Scientist: The starting design is an antibody Fv against a GIY-YIG nuclease family protein from Alphaproteobacteria.

Target: MPREARKAAVNAYKDRAVEAGIYAIRCAATGETWVGGAPDLPAIRNRLWFTLRLGTNTHRTLQDAWNRHGADAFAFEIVERLDEEASGYVRDRAMREHLTRWADRLGAVRI

Starting design: VH: QVQLVQSGAEVKKPGSSVKVSCKASGGTFNNYIIHWVRQAPGQGLEWIGRIFPPQDIPNYNQKFKGRATITADKSTSTAYMELSSLRSEDTAVYYCARLDSIGKNALAYWGQGTLVTVSS VL: QIQLTQSPSSLSASVGDRVTITCSASSSGIRFYWYQQKPGKAPKAWIYYADMLESGVPSRFSGSGSGTDYTLTISSLQPEDFATYYCQQQKGTLSTFGGGTKVEIK

Here is the predicted structure of the unmutated complex.
């Protein structure tokens, strides 16, 4: 990729809107569900799928299920977007509180 | 649009078997869990089991282990439920159902139901 | 297997009444759903994840609960709400339904 095109791609990525919130991952083959919070929902999906494909994801039960059943069994879902105006400590506290409620609602493992 | 079309009503004698089919159209068959649920006349819903077609491994309500066999044929987008050693209490409408997406797991699409009558 | 105890088994109420249906699970850590079924028809998915309304479900319906105790509420009963309602749980690869609640309009 030419240097100018690569610079432009990096800058466009940095300028995109950031969405904080709660996400769920589900394995259709086992019925297992994982739930997590992230400050950047598009980025967390990309990171999760990338590390799962490489076999390097740190969430043991998630990586084990992925290895056993393959990518075709997995879905990613954004279950709630958090308030964009909250920041720092307030957002982190809201994230943890909402994550706890979603883990219960979904019968999910927190990651 | 997703449609599930089931095979027609059947009348069976005690001790025999029945095999109900469920053909999916209007979506991707291989990525969705197919559930089987029955309802005896005037009674509630009873879960029989499920299958995830890519893995071709079914899971059963313990009550039906040994009598129920759930299979899928990806080439025809058809799931099957076979129930053996039929008794009069197996008289019911048998439904197949599946998810709208693999994320929600709610049974969003239902077949029209197949009445199986077990009588002498 | 996880058992669901649904209550009441039937009820009669007038248009405009508030109706409450309960469902108790023998174990927690479940995903929880409600279905509506009218006579002669297949069930319809109604509420998913305990409290999320399916598309097209009127806002007078709500779900609540967590752990082992769940409730479906109709805030102002309408004639079209005459139906049987079933709770369902899913955990791992297994599932069960509650016994159903038949709602009749006076």
């Amino acid at each position: 990729m030419p240097r100018e095109a690569r610079k432009a791609a990096v800058n466009a990525y940095k300028d995109r809107a950031v969405e904080a919130g709660i996400y769920a991952i589900r394995c259709a083959a086992t019925g297992e569900t994982w739930v997590g919070g992230a400050p950047d929902l598009p980025a967390i999906r990309n990171r999760l799928w990338f590390t799962l494909r490489l076999g390097t994801n740190t969430h043991r039960t998630l990586q084990d299920a992925w290895n056993r059943h393959g990518a075709d069994a997995f879905a990613f879902e954004i279950v709630e977007r958090l308030d964009e105006e909250a920041s720092g400590y307030v957002r982190d506290r809201a994230m943890r509180e909402h994550l706890t409620r979603w883990a219960d609602r979904l019968g999910a493992v927190r990651i | 649009q997703v449609q599930l079309v089931q095979s027609g009503a059947e009348v069976k004698k005690p001790g025999s078997s029945v095999k109900v089919s469920c053909k999916a159209s209007g979506g991707t068959f291989n990525n969705y869990i197919i559930h089987w649920v029955r309802q005896a006349p005037g009674q509630g819903l009873e879960w029989i089991g499920r299958i995830f077609p890519p893995q071709d491994i079914p899971n059963y309500n313990q009550k039906f282990k040994g009598r129920a066999t759930i299979t899928a044929d990806k080439s025809t987008s058809t799931a099957y439920m076979e129930l053996s050693s039929l008794r009069s209490e197996d008289t019911a409408v048998y439904y197949c159902a599946r998810l709208d997406s693999i994320g929600k797991n709610a049974l969003a699409y239902w077949g029209q139901g197949t009445l199986v009558t077990v009588s002498s | 297997q996880i058992q669901l105890t649904q209550s009441p088994s039937s009820l009669s109420a007038s248009v405009g009444d508030r109706v409450t249906i309960t469902c108790s699970a023998s174990s927690s850590g479940i995903r929880f759903y409600w279905y509506q079924q009218k006579p002669g028809k297949a069930p319809k998915a109604w509420i998913y994840y305990a409290d999320m309304l399916e598309s097209g479900v009127p806002s007078r319906f709500s779900g609540s609960g967590s752990g082992t105790d769940y409730t479906l509420t109709i805030s102002s009963l309408q004639p079209e709400d005459f139906a049987t309602y079933y709770c369902q749980q899913q955990k791992g690869t297994l599932s069960t339904f509650g016994g159903g609640t038949k709602v009749e309009i006076k």

How does it sit?

Colleague: Binder residues are marked HC (heavy chain) or LC (light chain) and numbered sequentially along each chain; unmarked residues are the target's. The HC loops gather around Ala28 in a target loop and reach strand residues Arg26 and Ala75. LC Tyr49 and LC Asp51 meet the helix carrying Arg105. All structures and binding effects here are predictions, not measurements.

Scientist: The first round pairs LC Y49T with LC T93N. LC Tyr49 hydrogen-bonds to Arg26 and Glu77 and lies against Trp102, Arg105 and Leu106; LC Thr93 touches Thr30. What would you expect?

Colleague: Expect much weaker binding, so the start remains the parent, the design each round builds on. No reliable pose emerges. Threonine probably cannot cover the surface the aromatic ring spans, though either replacement could be responsible.

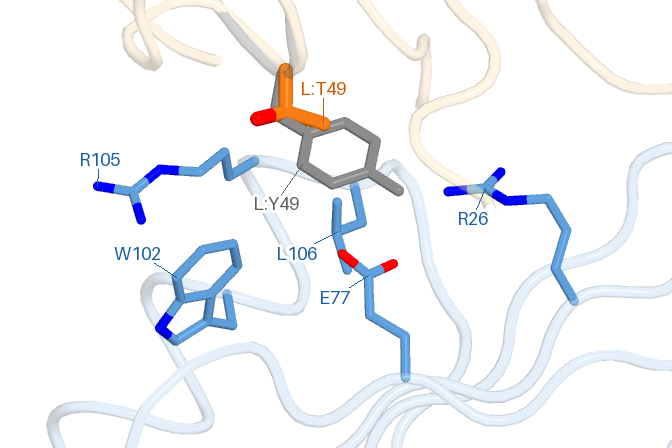
LC Y49T overlaid on the parent's pose, with the old side chain gray, the new one orange, and target Arg26, Glu77, Trp102, Arg105 and Leu106 blue. The close-ups each come from a single predicted structure, whose polar contacts are dashed; a bond that most other predictions lack is treated as absent in the text.

Scientist: LC Ile30 only grazes Asp104, Arg105 and Gly107. Would LC I30T strengthen the grip?

Colleague: No, it weakens the predicted grip, and the pose is uncertain. Such faint contacts don't explain the loss; perhaps isoleucine supports its own loop.

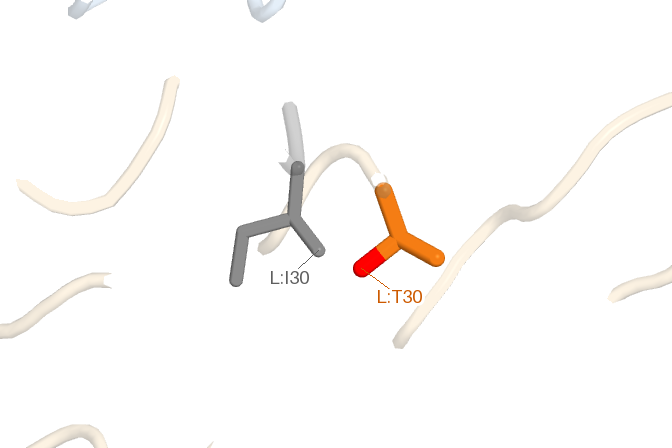
Close-up of LC I30T.

Scientist: LC Gly29 brushes Gly107. How does binding shift, if at all, with LC G29L and LC I30T together?

Colleague: It shifts sharply downward in the prediction, with no dependable pose. The loss exceeds that of LC I30T alone, suggesting that leucine crowds the loop or restricts a bend glycine allows.

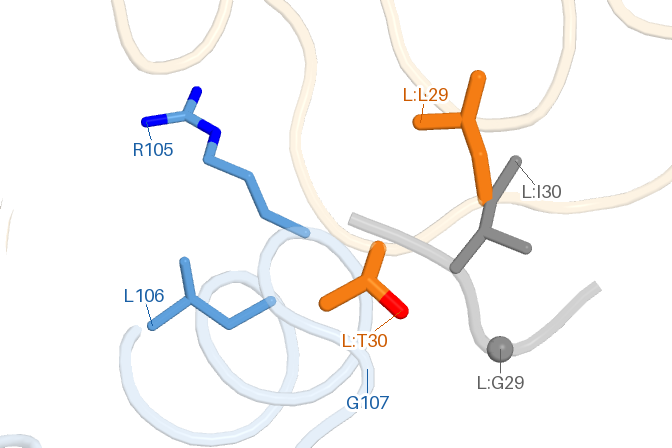
LC G29L and LC I30T with target Arg105, Leu106 and Gly107.

Scientist: LC Asp51 forms a salt bridge with Arg105, and LC Gly92 skims Thr30 and Gly31. Does LC D51N with LC G92A give the target a stronger partner than the parent?

Colleague: No, a far weaker one is predicted, and its placement is unclear. Asparagine removes a charge and alanine adds a methyl group, but their effects can't be separated.

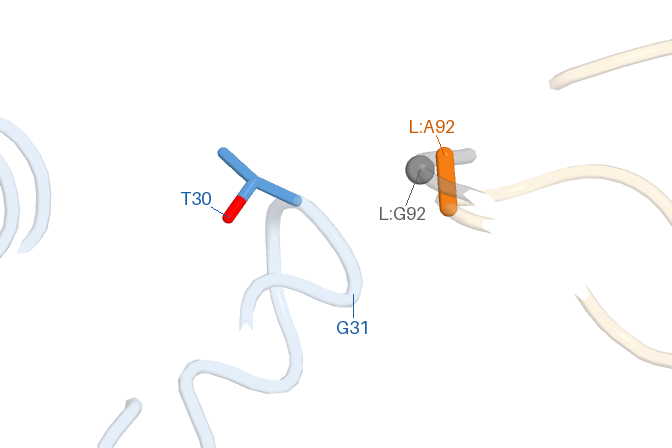
LC G92A with target Thr30 and Gly31.

Scientist: HC Arg50 hydrogen-bonds to the backbone of Ala28. Does HC R50A, with LC D51F at that same salt bridge, improve complementarity?

Colleague: No, computed binding worsens greatly, without a convincing pose. Giving up polar contacts on both chains at once may be the cost.

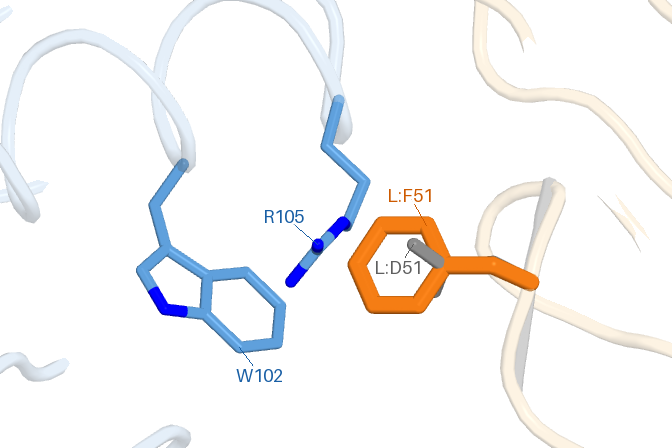
LC D51F overlaid on the parent's pose, with target Trp102 and Arg105.

Scientist: HC Gly103 hydrogen-bonds to Arg26 through its backbone. What would you expect from HC G103V?

Colleague: Expect much stronger binding; this becomes the parent. Valine rests against Ala75 and Glu77, probably filling space over the strand that glycine leaves empty. That apparently outweighs the drawbacks: HC Gln55 loses a hydrogen bond to His69, LC Tyr49 loses one to Glu77, and HC Arg50 comes near the similarly charged Arg26.

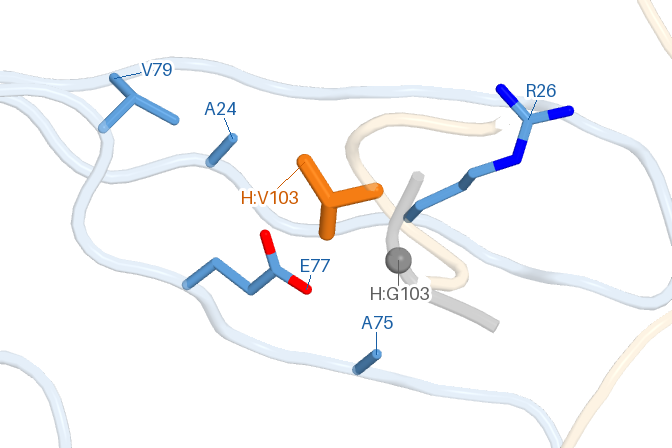
HC G103V with target Ala24, Arg26, Ala75, Glu77 and Val79.

Scientist: In this parent, LC Gly92 lightly touches Arg26, Thr30 and Gly31. Would LC G92I strengthen the grip?

Colleague: No, the modelled grip is far weaker. Isoleucine makes only the same faint contacts, while HC Val103 loses its packing against Ala75. The branched side chain may nudge the binder out of position.

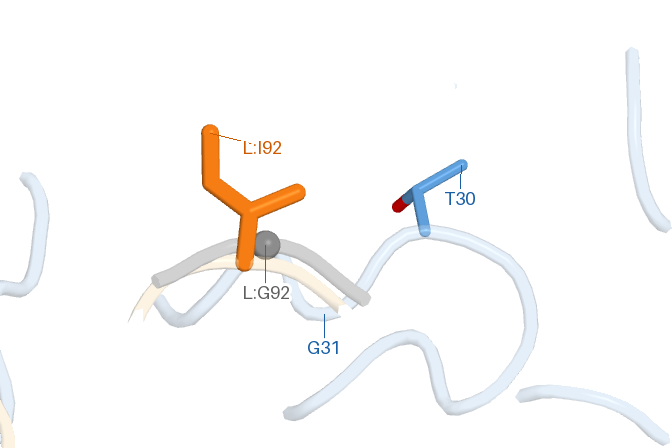
LC G92I with target Thr30 and Gly31.

Scientist: HC Gln55 hydrogen-bonds to Asp72 and the backbone of His69. HC Ile102 sits against Arg26, Ala28 and Ala75, its backbone bonding to Arg26. How does binding shift with HC Q55W and HC I102W?

Colleague: Steeply downward, by prediction, with no trustworthy pose. The tryptophans may be too bulky for these sites, although neither is examined alone.

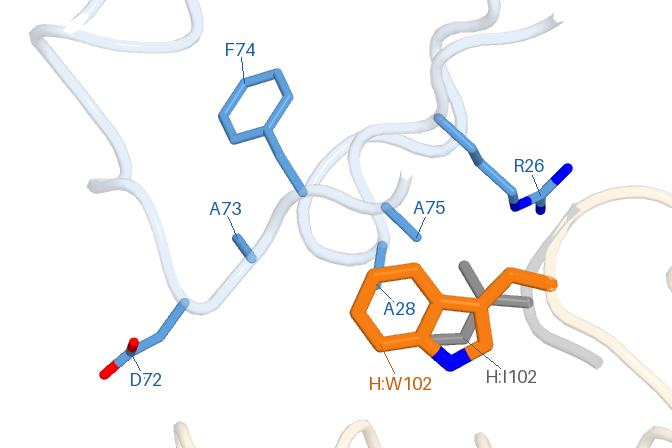
HC I102W with target Arg26, Ala28 and Asp72 through Ala75.

Scientist: HC Gln55 has those same bonds, and LC Thr93 rests on Thr30. Do HC Q55F and LC T93M make a stronger partner?

Colleague: No, a much weaker one is expected, and the pose is unresolved. Phenylalanine cannot make glutamine's side-chain hydrogen bonds, a plausible cost, but the longer methionine could also contribute.

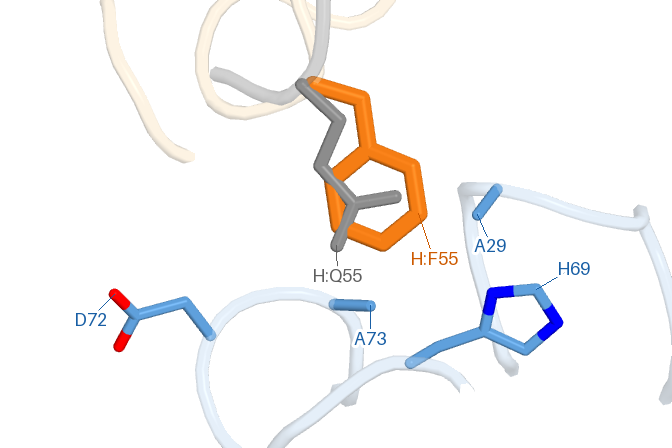
HC Q55F with target Ala29, His69, Asp72 and Ala73.

Scientist: HC Asn105 leans on Arg26, while HC Leu107 has no consistent target contact. Do HC N105T and HC L107F improve complementarity?

Colleague: Yes, predicted binding improves, and both replacements enter the parent. Threonine still meets Arg26, phenylalanine makes no lasting contact, and LC Arg31 stops packing against Arg26. These contacts don't explain the gain; better support for the HC loop is one possibility.

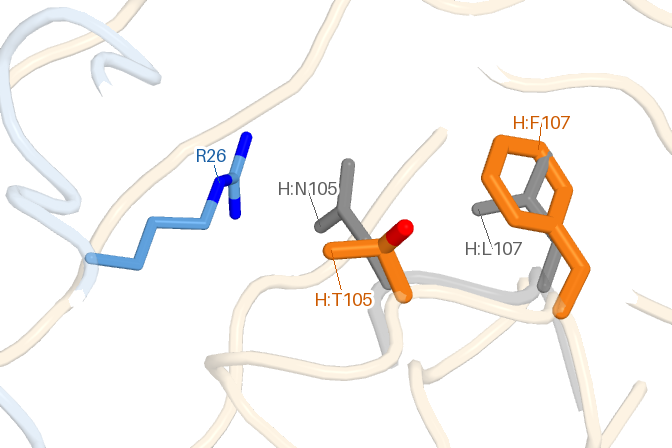
HC N105T and HC L107F with target Arg26.

Scientist: With LC Asp51 bridging to Arg105 and LC Thr93 against Thr30, what would you expect from LC D51W plus LC T93L?

Colleague: Expect weaker binding. Tryptophan lies against Arg105, leucine spreads over Ala29, Thr30 and Gly31, and LC Met52 loses contact with Trp102. The new nonpolar contacts apparently don't repay what the pair disturbs.

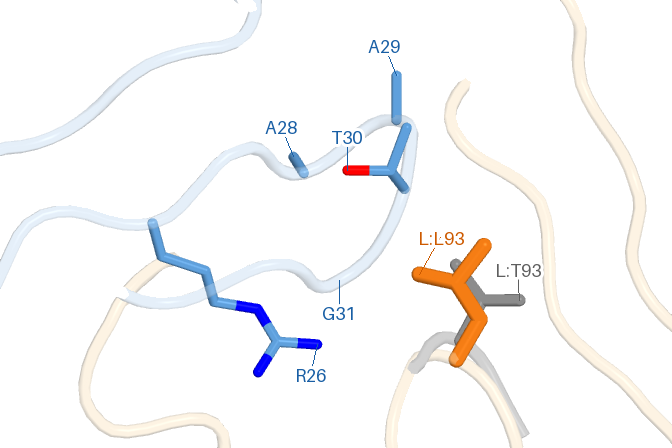
LC T93L with target Arg26 and Ala28 through Gly31.

Scientist: HC Val103 covers Ala75 and Glu77, and LC Thr93 still meets Thr30. Would HC V103E with LC T93Q strengthen the grip?

Colleague: No, it greatly weakens the predicted grip, leaving no reliable pose. Glutamate would put negative charge beside Glu77, so repulsion is a likely factor, though the LC replacement may share the blame.

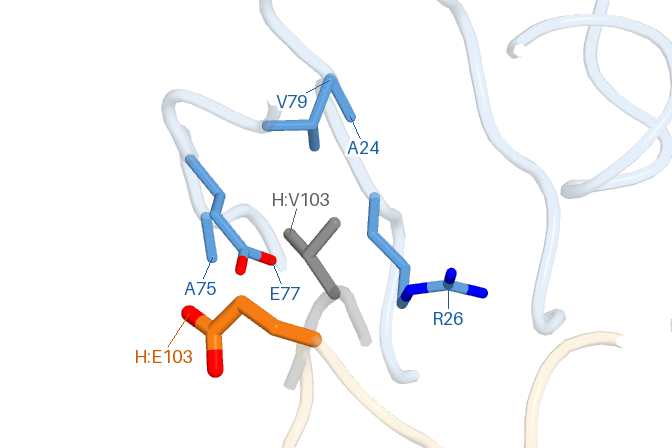
HC V103E with target Ala24, Arg26, Ala75, Glu77 and Val79.

Scientist: HC Leu99 just reaches Arg26, and HC Thr105 packs against it. How does binding shift with HC L99G and HC T105D?

Colleague: It shifts upward in the prediction, and both are carried forward. Glycine has no stable target contact, and aspartate only grazes Arg26. HC Arg50 is no longer close to Arg26, while LC Arg31 packs against it again. HC Gln55 gains contact with Ala29 but loses its bond to the His69 backbone, and HC Phe52 leaves Ala73. A better charge balance around Arg26 may help, though no new salt bridge appears and neither replacement can be credited alone.

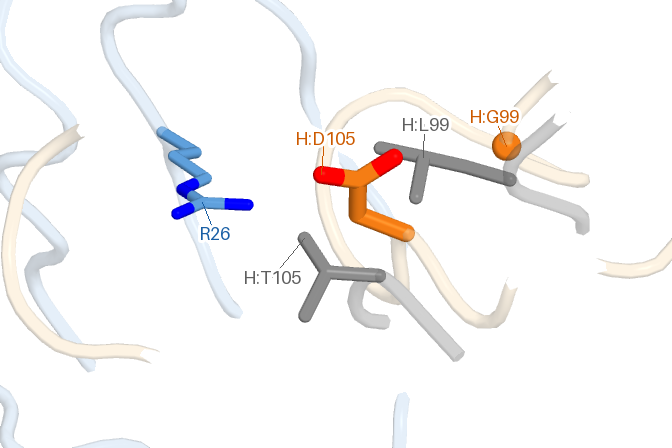
HC L99G and HC T105D with target Arg26.

Scientist: The backbone of LC Gly92 now bonds to Arg26, and LC Asp51 keeps its bridge to Arg105. Do LC D51I and LC G92K make a stronger partner?

Colleague: No, a roughly equivalent one is predicted, so the parent stays. Isoleucine packs against Arg105, lysine keeps the backbone bond and reaches Glu32, and HC Val103 gains contact with Arg26. These gains may offset the lost bridge, so neither original residue seems indispensable.

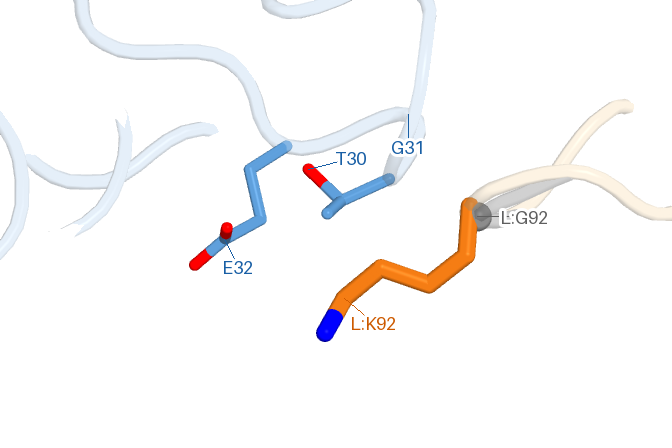
LC G92K with target Thr30, Gly31 and Glu32.

Scientist: HC Ser101 hydrogen-bonds to Glu77; LC Phe32 has no persistent target contact. Do HC S101G and LC F32L improve complementarity?

Colleague: No, computed binding is essentially unchanged, and the parent stays. Neither new residue holds a target contact. HC Val103 picks up Arg26, while LC Met52 loses Trp102. The serine's bond may be worth little, or its loss may be compensated.

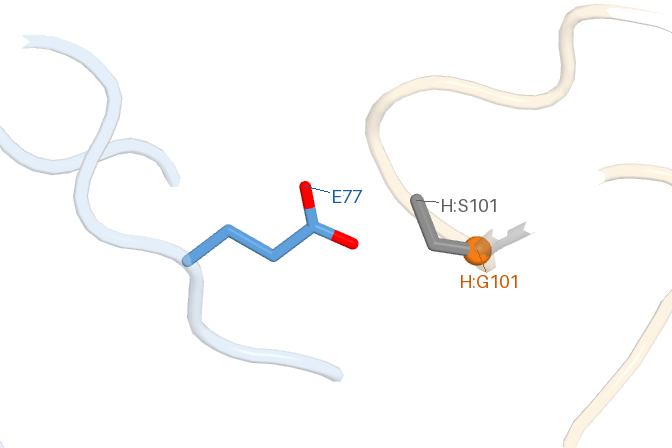
HC S101G with target Glu77.

Scientist: Which design ranks highest overall?

Colleague: The one carrying HC L99G, HC G103V, HC N105D (by way of threonine) and HC L107F. It is predicted to bind far better than the start, with a confidently modelled interface.

Final design: VH: QVQLVQSGAEVKKPGSSVKVSCKASGGTFNNYIIHWVRQAPGQGLEWIGRIFPPQDIPNYNQKFKGRATITADKSTSTAYMELSSLRSEDTAVYYCARGDSIVKDAFAYWGQGTLVTVSS VL: QIQLTQSPSSLSASVGDRVTITCSASSSGIRFYWYQQKPGKAPKAWIYYADMLESGVPSRFSGSGSGTDYTLTISSLQPEDFATYYCQQQKGTLSTFGGGTKVEIK

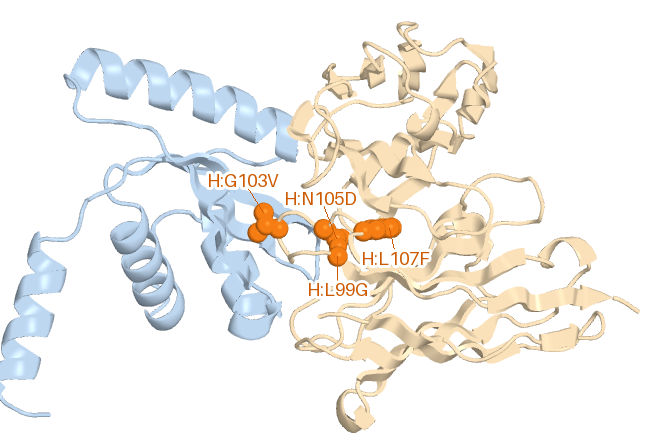
The whole final complex, with the target pale blue, the binder pale orange and side chains that differ from the start as orange spheres.

Scientist: So what does this target want from a binder?

Colleague: Most clearly, the predictions favor a compact nonpolar side chain, valine, at HC 103, over Ala75 and Glu77. Beside it, HC Ile102 covers Arg26, Ala28 and Ala75, and the backbones of HC Ile102 and LC Gly92 hydrogen-bond to Arg26. HC Gly99, HC Asp105 and HC Phe107 are favored too, though each arrives in a pair and may act indirectly.

Around that core, the favored design keeps hydrogen-bonding side chains in HC Arg50, for the Ala28 backbone, and HC Gln55, for Asp72. Aromatic LC Tyr49 covers the helix, and small LC Thr93 meets Thr30. The evidence for these comes from paired replacements. LC Ile30 is worth keeping despite its faint contacts. LC Asp51 suits Arg105, although isoleucine there with lysine at LC 92 does about as well.

The predictions argue against isoleucine at LC 92 and threonine at LC 30, especially with leucine at LC 29. Less certainly, they disfavor negative charge at HC 103, large aromatics at HC 55 and HC 102, and losing the ring at LC 49.